User: A helix-borne glutamate sits in the site where an antibody Fv meets this DUF4406 domain-containing protein from metagenomes.

Target: MRVIYIAGKYRDTTSIDKLNNINHHTRVAYKLLLEGWAVFSPIMNTAHFDDLSQEIIMSNDLEILSRCDAIYVLNNWEDSRGAKMELAVARKLKMEIYYEENIKQAKMLKGGER

Starting Fv: VH: EVQLVESGGGLVQPGGSLRLSCAASGFTLGKVSMHWVRQAPGKGLEWVASIDAKFDFTSYADSVKGRFTISADTSKNTAYLQMNSLRAEDTAVYYCARNLSERLFESFVSELAYWGQGTLVTVSS VL: DIQMTQSPSSLSASVGDRVTITCRASQSIGNSLAWYQQKPGSAPSLLIYSASKLHSGVPSRFSGSRSGTDFTLTISSLQPEDFATYYCQQADVLAPPTFGQGTKVEIK

Predicted complex (target, then binder):
């Protein structure tokens, strides 16, 4: 069974937006489990460790990422410095990279394609 | 012993280009991040750009995005800052600096333990 | 981006004085804060990392502390070589680095 790491935005300016980011990871994790992946979500793993420095959390996450088979990059990754760092590491390690489909772009393509 | 030596500064006209070099010794670039920090005459410190050479992760201050490019040549143990479309407000002493830790995934931490002597860039007609 | 508000912008003090410089982050950065000393004509040097840890070779009269998003650099007994400009810098890995505007410590 192959292991996939979810990379995407976590930290945000409001508690509601932070919760929405966590729920985004959860929905994707559930989908990937149904597709037959073993799934690691760094955000679900460390969500309750608000008193740890981001230095410690990021180092832990990158160590786990390096042991995964693939990275799944959420469509909000360009707004996340952490996701950009994870992607840079994944590229160097020549991991398989999957990008979440942009729902707005995909919907527009279906509507205009035919 | 860790040493950083900047070179390539000088006088340049607005719109011109310069390439700064930071020759490193006492460590390998592949284990650390390298940073450029500038200081305009009589002013404070301003971070400019960073590179983690192993993971090819670069970041730039908004004031220099699209004009400046940070790079590293691990075979020469040297970091570079290519500065294009220079403006008068880019006039500063440019320092290169290295992060504190050599541990593999700690290169993204930007506490700057080692600094070069700086090189002056003057952008003037 | 994370703004660092440093105060005071300058202060005058005598040798032997206790000096306190503060820095406030615009959002939580944990302990990811560094303090630097810069003497005229020289590069900055690292004094404190991780908010409170002394860098190698830094005299014990320097200390750093944190309360929430407020950070303090303290010089317990000012020495002649401590007249310099001091900068804080946030080092949160999830944000690009930013510096405070600096505090110039002058001899009275």
């Amino acid at each position: 069974m192959r292991v996939i790491y979810i990379a995407g935005k976590y930290r945000d300016t409001t508690s509601i937006d932070k919760l929405n980011n966590i729920n985004h990871h959860t929905r994707v994790a559930y989908k990937l489990l149904l597709e037959g992946w073993a799934v690691f979500s760094p955000i679900m793993n460390t969500a309750h460790f608000d008193d740890l420095s981001q230095e410690i959390i990021m180092s832990n996450d990158l160590e786990i990422l390096s042991r995964c088979d693939a990275i799944y990059v959420l469509n909000n990754w360009e707004d996340s410095r952490g996701a950009k760092m994870e992607l840079a590491v994944a590229r160097k390690l020549k991991m398989e990279i999957y990008y979440e489909e942009n729902i707005k772009q995909a919907k527009m393509l279906k509507g205009g394609e035919r | 012993e860790v040493q950083l030596v900047e070179s390539g500064g000088g006088l340049v006209q607005p719109g011109g280009s310069l390439r700064l070099s930071c020759a490193a010794s006492g460590f390998t670039l592949g284990k650390v991040s390298m940073h450029w920090v500038r200081q305009a005459p009589g002013k404070g410190l301003e971070w400019v750009a960073s590179i983690d050479a192993k993971f090819d992760f670069t970041s730039y201050a908004d004031s220099v995005k699209g004009r400046f490019t940070i790079s590293a040549d691990t075979s020469k143990n040297t970091a570079y800052l290519q500065m294009n479309s220079l403006r008068a407000e880019d006039t500063a002493v440019y320092y290169c600096a290295r992060n504190l830790s050599e541990r593999l995934f700690e290169s993204f931490v930007s506490e700057l333990a080692y600094w070069g002597q700086g090189t002056l860039v003057t952008v003037s007609s | 981006d994370i703004q660092m508000t440093q105060s005071p912008s300058s202060l005058s003090a005598s040798v032997g004085d206790r000096v306190t410089i503060t820095c406030r982050a615009s959002q939580s950065i944990g302990n990811s804060l560094a303090w630097y000393q810069q003497k005229p004509g020289s590069a900055p040097s690292l004094l404190i990392y991780s908010a409170s840890k002394l860098h190698s070779g830094v005299p014990s009269r320097f200390s750093g502390s944190r309360s929430g998003t407020d950070f303090t650099l303290t010089i317990s007994s000012l020495q002649p070589e401590d007249f310099a400009t001091y900068y804080c810098q946030q080092a949160d890995v999830l944000a690009p680095p930013t510096f405070g505007q600096g505090t110039k410590v002058e001899i009275k």

Numbering is sequential along each chain. What surrounds that glutamate?

Reply: Target E55 lies in a mostly helical site, with nonpolar L62, M85 and V89 and basic R81 and K92. All structures and binding verdicts here come from computation, not experiment.

User: Would heavy-chain K54D+F105L bind weaker than the starting baseline, or stronger?

Reply: Much weaker, by prediction. In CDR-H3, F105 rests against target L62 and E63, while CDR-H2's K54 only grazes target K92. The variant has no dependable pose, and neither substitution can be singled out.

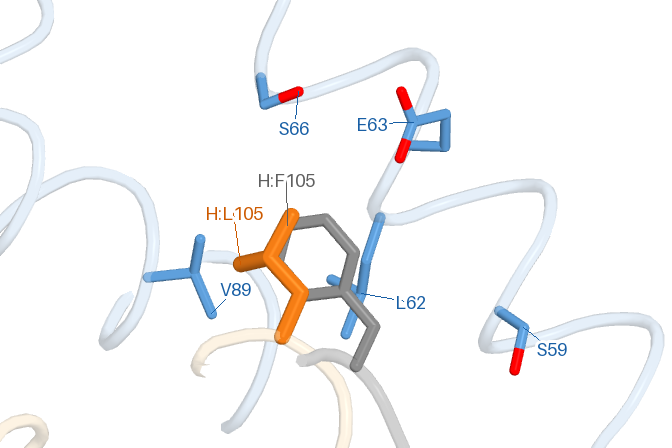
Heavy-chain F105L near target L62 and E63, with the old side chain gray, the new orange and target residues blue. Dashes in these pictures mark polar contacts in a single prediction; the discussion ignores those that don't recur across predictions.

User: Does heavy-chain G30D+E106R with light-chain S50F weaken binding?

Reply: No, predicted binding strengthens, making this the baseline. R106 forms a salt bridge with target E55, and F50 covers target S53, E55 and I56, where serine hardly reached. Light-chain N31 gains a backbone hydrogen bond to target S53; D30 makes no lasting contact. Opposite charge and added surface plausibly share the credit.

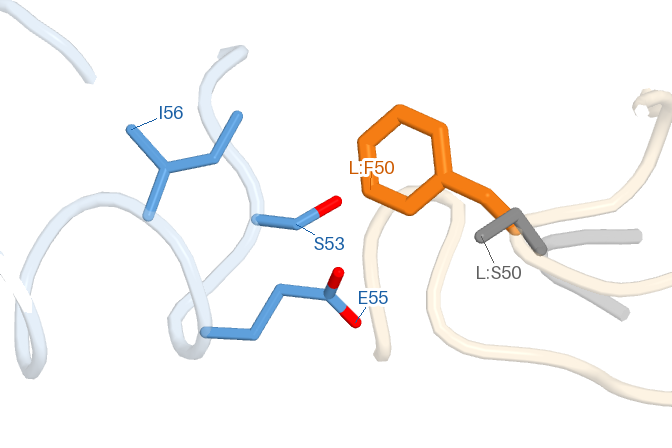
Light-chain S50F with target S53, E55 and I56.

User: True or false: heavy-chain S59V+F105N with light-chain S28D changes little.

Reply: False; predicted binding deteriorates sharply, with no reliable pose. Valine cannot keep S59's hydrogen bond to target R81, and asparagine offers target L62 and V89 little nonpolar surface. S28 only brushed target R11.

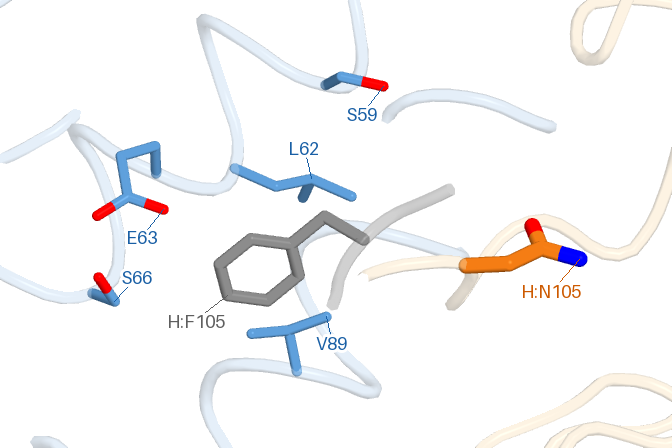
Heavy-chain F105N, overlaid on the earlier pose, with target L62, E63 and V89.

User: Weaker or stronger with heavy-chain F108Y+E111L and light-chain G30D?

Reply: Far weaker in the model, and the pose is uncertain. F108 nestles against target L62, M85 and V89, where a hydroxyl may be unwelcome. Leucine removes an acid near target E55, but D30 adds one near target S53. Their effects are inseparable.

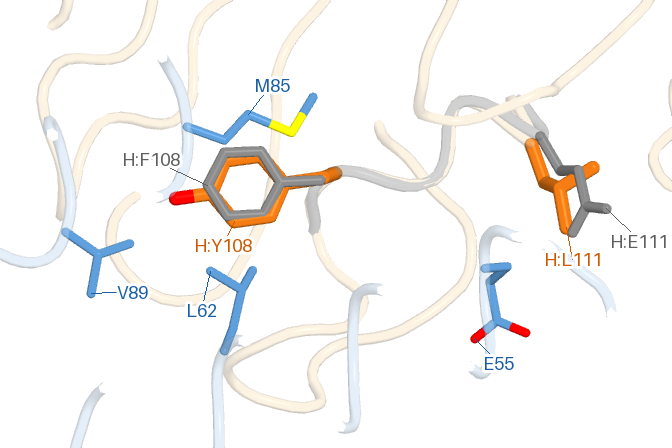
Heavy-chain F108Y+E111L with target E55, L62, M85 and V89.

User: Is heavy-chain F55S with light-chain I29V+G30F a weaker binder?

Reply: Yes, considerably, as computed, with no convincing pose. Serine probably cannot replace F55's ring against target A88, V89 and K92. Both light-chain positions only skimmed target S53, though they could contribute.

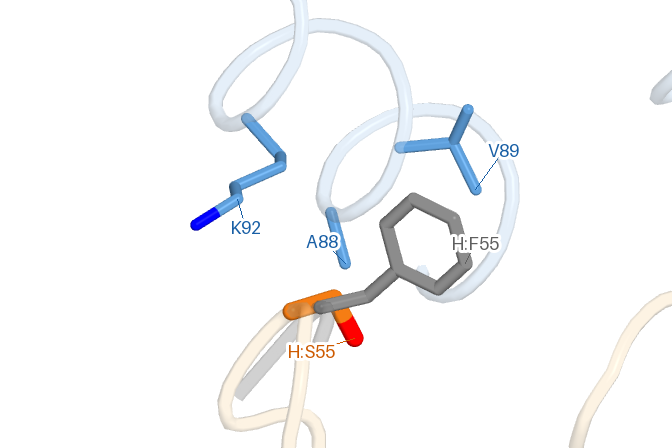
Heavy-chain F55S, overlaid on the earlier pose, with target A88, V89 and K92.

User: True or false: heavy-chain F57L hardly matters.

Reply: False; predicted binding falls steeply, leaving the pose unresolved. This CDR-H2 ring lies across target R81, K84, M85 and A88. Leucine is also hydrophobic, so the ring's size and flatness appear important.

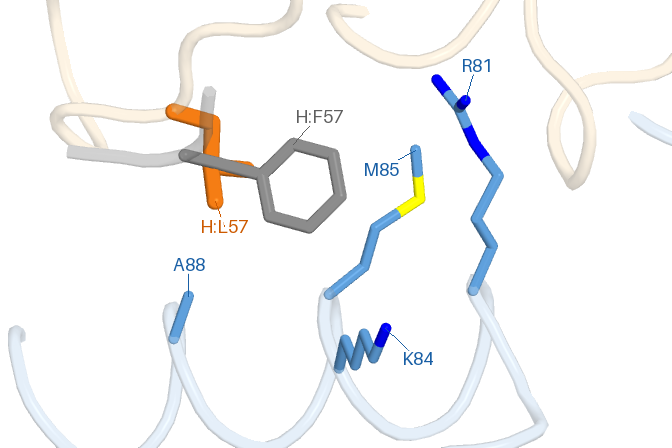
Heavy-chain F57L with target R81, K84, M85 and A88.

User: Would heavy-chain F57D bind weaker or stronger?

Reply: Much weaker is the prediction, again without a trustworthy pose. Aspartate could in principle pair with target R81 or K84, but charge apparently cannot replace a ring covering their long side chains and M85.

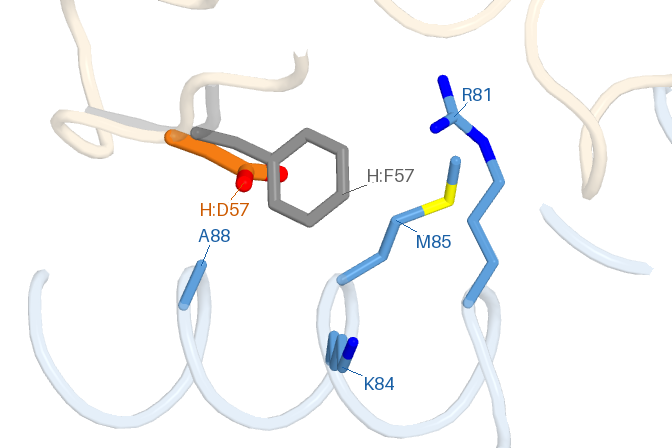
Heavy-chain F57D, overlaid on the earlier pose, with target R81, K84, M85 and A88.

User: Does heavy-chain E111Y make a weaker binder?

Reply: A stronger one, the model says, and it becomes the baseline. E111 placed a negative charge beside target E55. Tyrosine instead leans on that glutamate and hydrogen-bonds to it, probably turning repulsion into attraction.

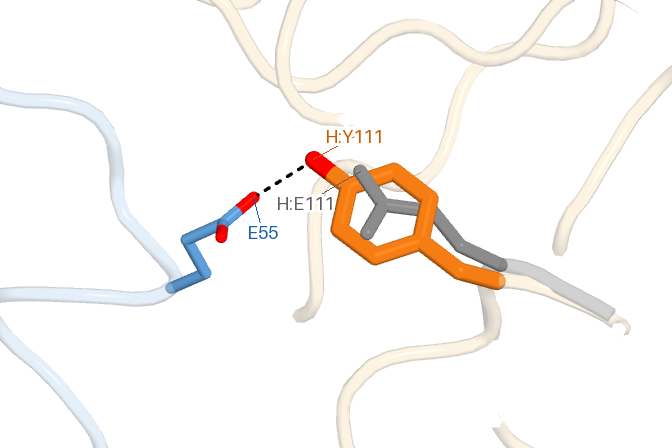
Heavy-chain E111Y with target E55.

User: True or false: heavy-chain F105Y+F108R with light-chain L94A has little effect.

Reply: False; modelled binding collapses, and no pose is credible. Both phenylalanines touched target L62 and V89, likely poor neighbors for added polarity or charge. Alanine also shortens the side chain that met target R11 and Q54.

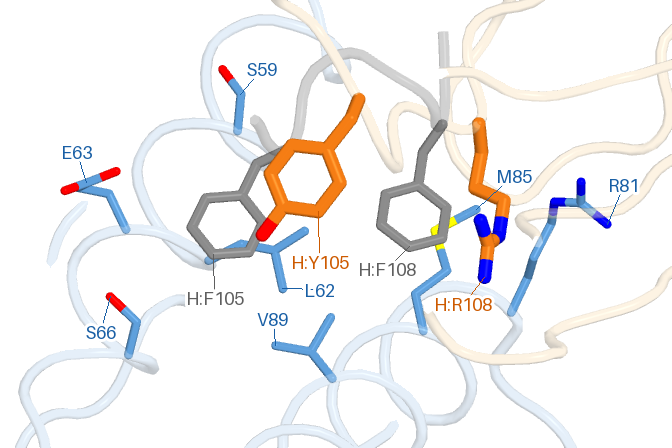
Heavy-chain F105Y+F108R, overlaid on the earlier pose, with target L62, M85 and V89.

User: Is light-chain S32R+F50L weaker or stronger?

Reply: Far weaker, computationally, with no settled pose. S32 hydrogen-bonded to target E55; arginine has a suitable charge but may not fit. Leucine may also cover less of target S53, E55 and I56 than F50 did.

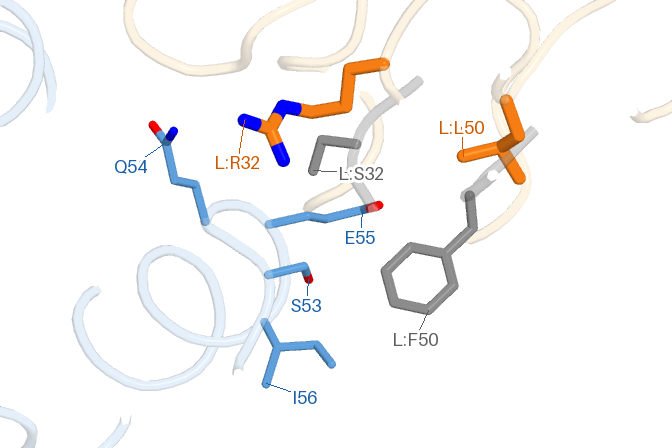
Light-chain S32R+F50L with target S53, E55 and I56.

User: Does heavy-chain F55Y+F57L+F105H weaken binding?

Reply: Yes, greatly, by prediction. Y55 preserves phenylalanine's contacts, but L57 retains only target M85, and H105 only target L62. Heavy-chain S59 also loses its hydrogen bond to target R81. The thinner packing at 57 and 105 is the likelier cause.

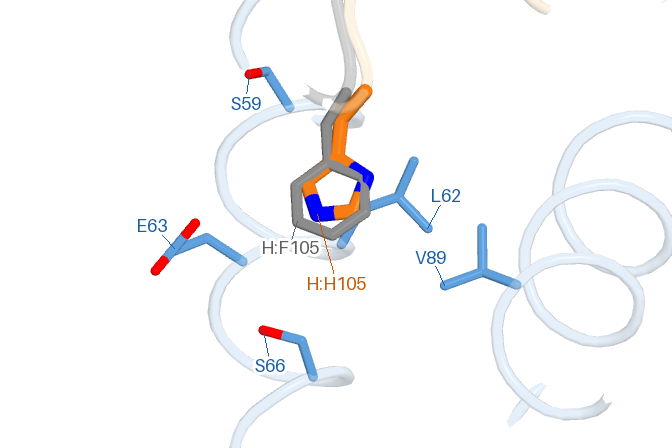
Heavy-chain F105H with target L62, E63, S66 and V89.

User: True or false: heavy-chain V109I+Y111E with light-chain F50S changes little.

Reply: False; predicted binding declines. I109 touches target E55 as valine did, but E111 restores the like-charge pairing and S50 holds no steady contact. Hydrogen bonds from heavy-chain R106 to target S59 and light-chain N31 to target S53 also vanish. The two reversions probably explain the decline.

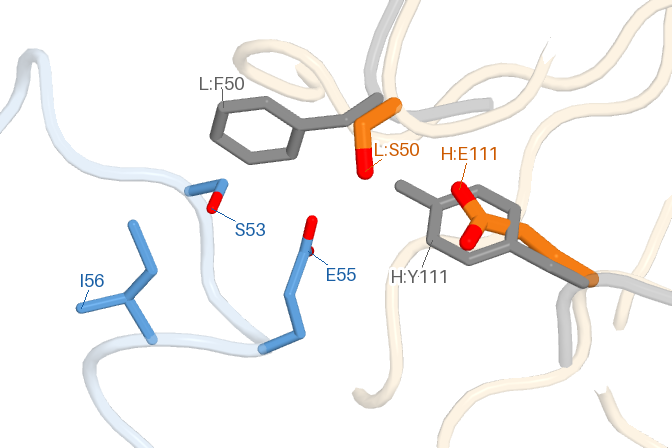
Light-chain F50S and heavy-chain Y111E with target S53, E55 and I56.

User: Would heavy-chain F105V with light-chain V93I bind weaker or stronger?

Reply: Much weaker, the model indicates. V105 touches target S59 and L62 but misses E63, S66 and V89. In CDR-L3, I93 trades target E55 for M85. Heavy-chain Y111 also loses target E55, and R106 its hydrogen bond to target S59, suggesting a wider disturbance from either substitution.

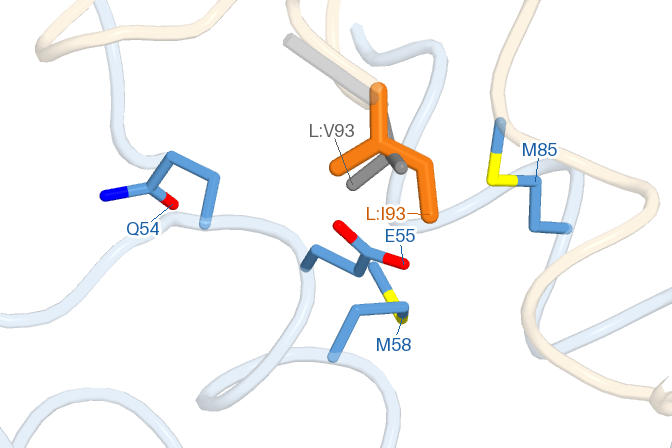
Light-chain V93I with target Q54, E55, M58 and M85.

User: Is heavy-chain K54Y+F55W a weaker binder?

Reply: No, it is predicted stronger and becomes the baseline. Y54 lies against target K92, which lysine scarcely touched. W55 keeps target V89 and K92 and exchanges A88 for L93, while heavy-chain F105 loses target S66. Broader aromatic cover plausibly helps, though neither substitution is tested alone.

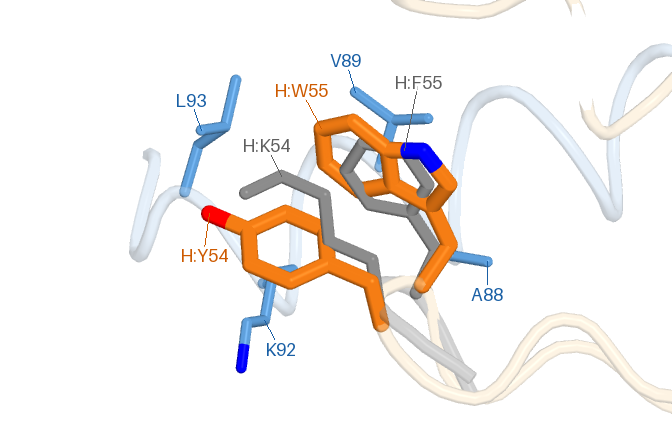
Heavy-chain K54Y+F55W with target A88, V89, K92 and L93.

User: Which design is best overall?

Reply: That last one, predicted to bind far better than the start, with a confidently modelled interface. It carries heavy-chain G30D+K54Y+F55W+E106R+E111Y and light-chain S50F.

Final Fv: VH: EVQLVESGGGLVQPGGSLRLSCAASGFTLDKVSMHWVRQAPGKGLEWVASIDAYWDFTSYADSVKGRFTISADTSKNTAYLQMNSLRAEDTAVYYCARNLSERLFRSFVSYLAYWGQGTLVTVSS VL: DIQMTQSPSSLSASVGDRVTITCRASQSIGNSLAWYQQKPGSAPSLLIYFASKLHSGVPSRFSGSRSGTDFTLTISSLQPEDFATYYCQQADVLAPPTFGQGTKVEIK

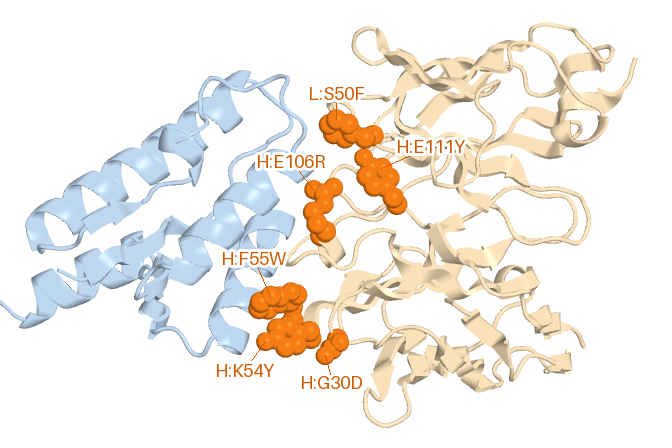
The final complex, target pale blue and binder pale orange, with changed side chains as orange spheres.

User: What does this target want from a binder?

Reply: The predictions favor aromatics along its helices: heavy-chain F57 over target R81 and M85, F105 and F108 on target L62 and V89, and Y54 and W55 around target K92. Around target E55, they favor heavy-chain R106's positive charge, hydrogen bonds from heavy-chain Y111 and light-chain S32, and light-chain F50's ring. Heavy-chain S59 and light-chain D92 supply polar partners for target R81 and R11.

They disfavor an acid at heavy-chain 111 and leucine or aspartate at 57, the positions with single-substitution evidence. Every variant replacing heavy-chain F105 or F108 also fares badly, though always alongside other substitutions, so smaller or more polar side chains there are best avoided.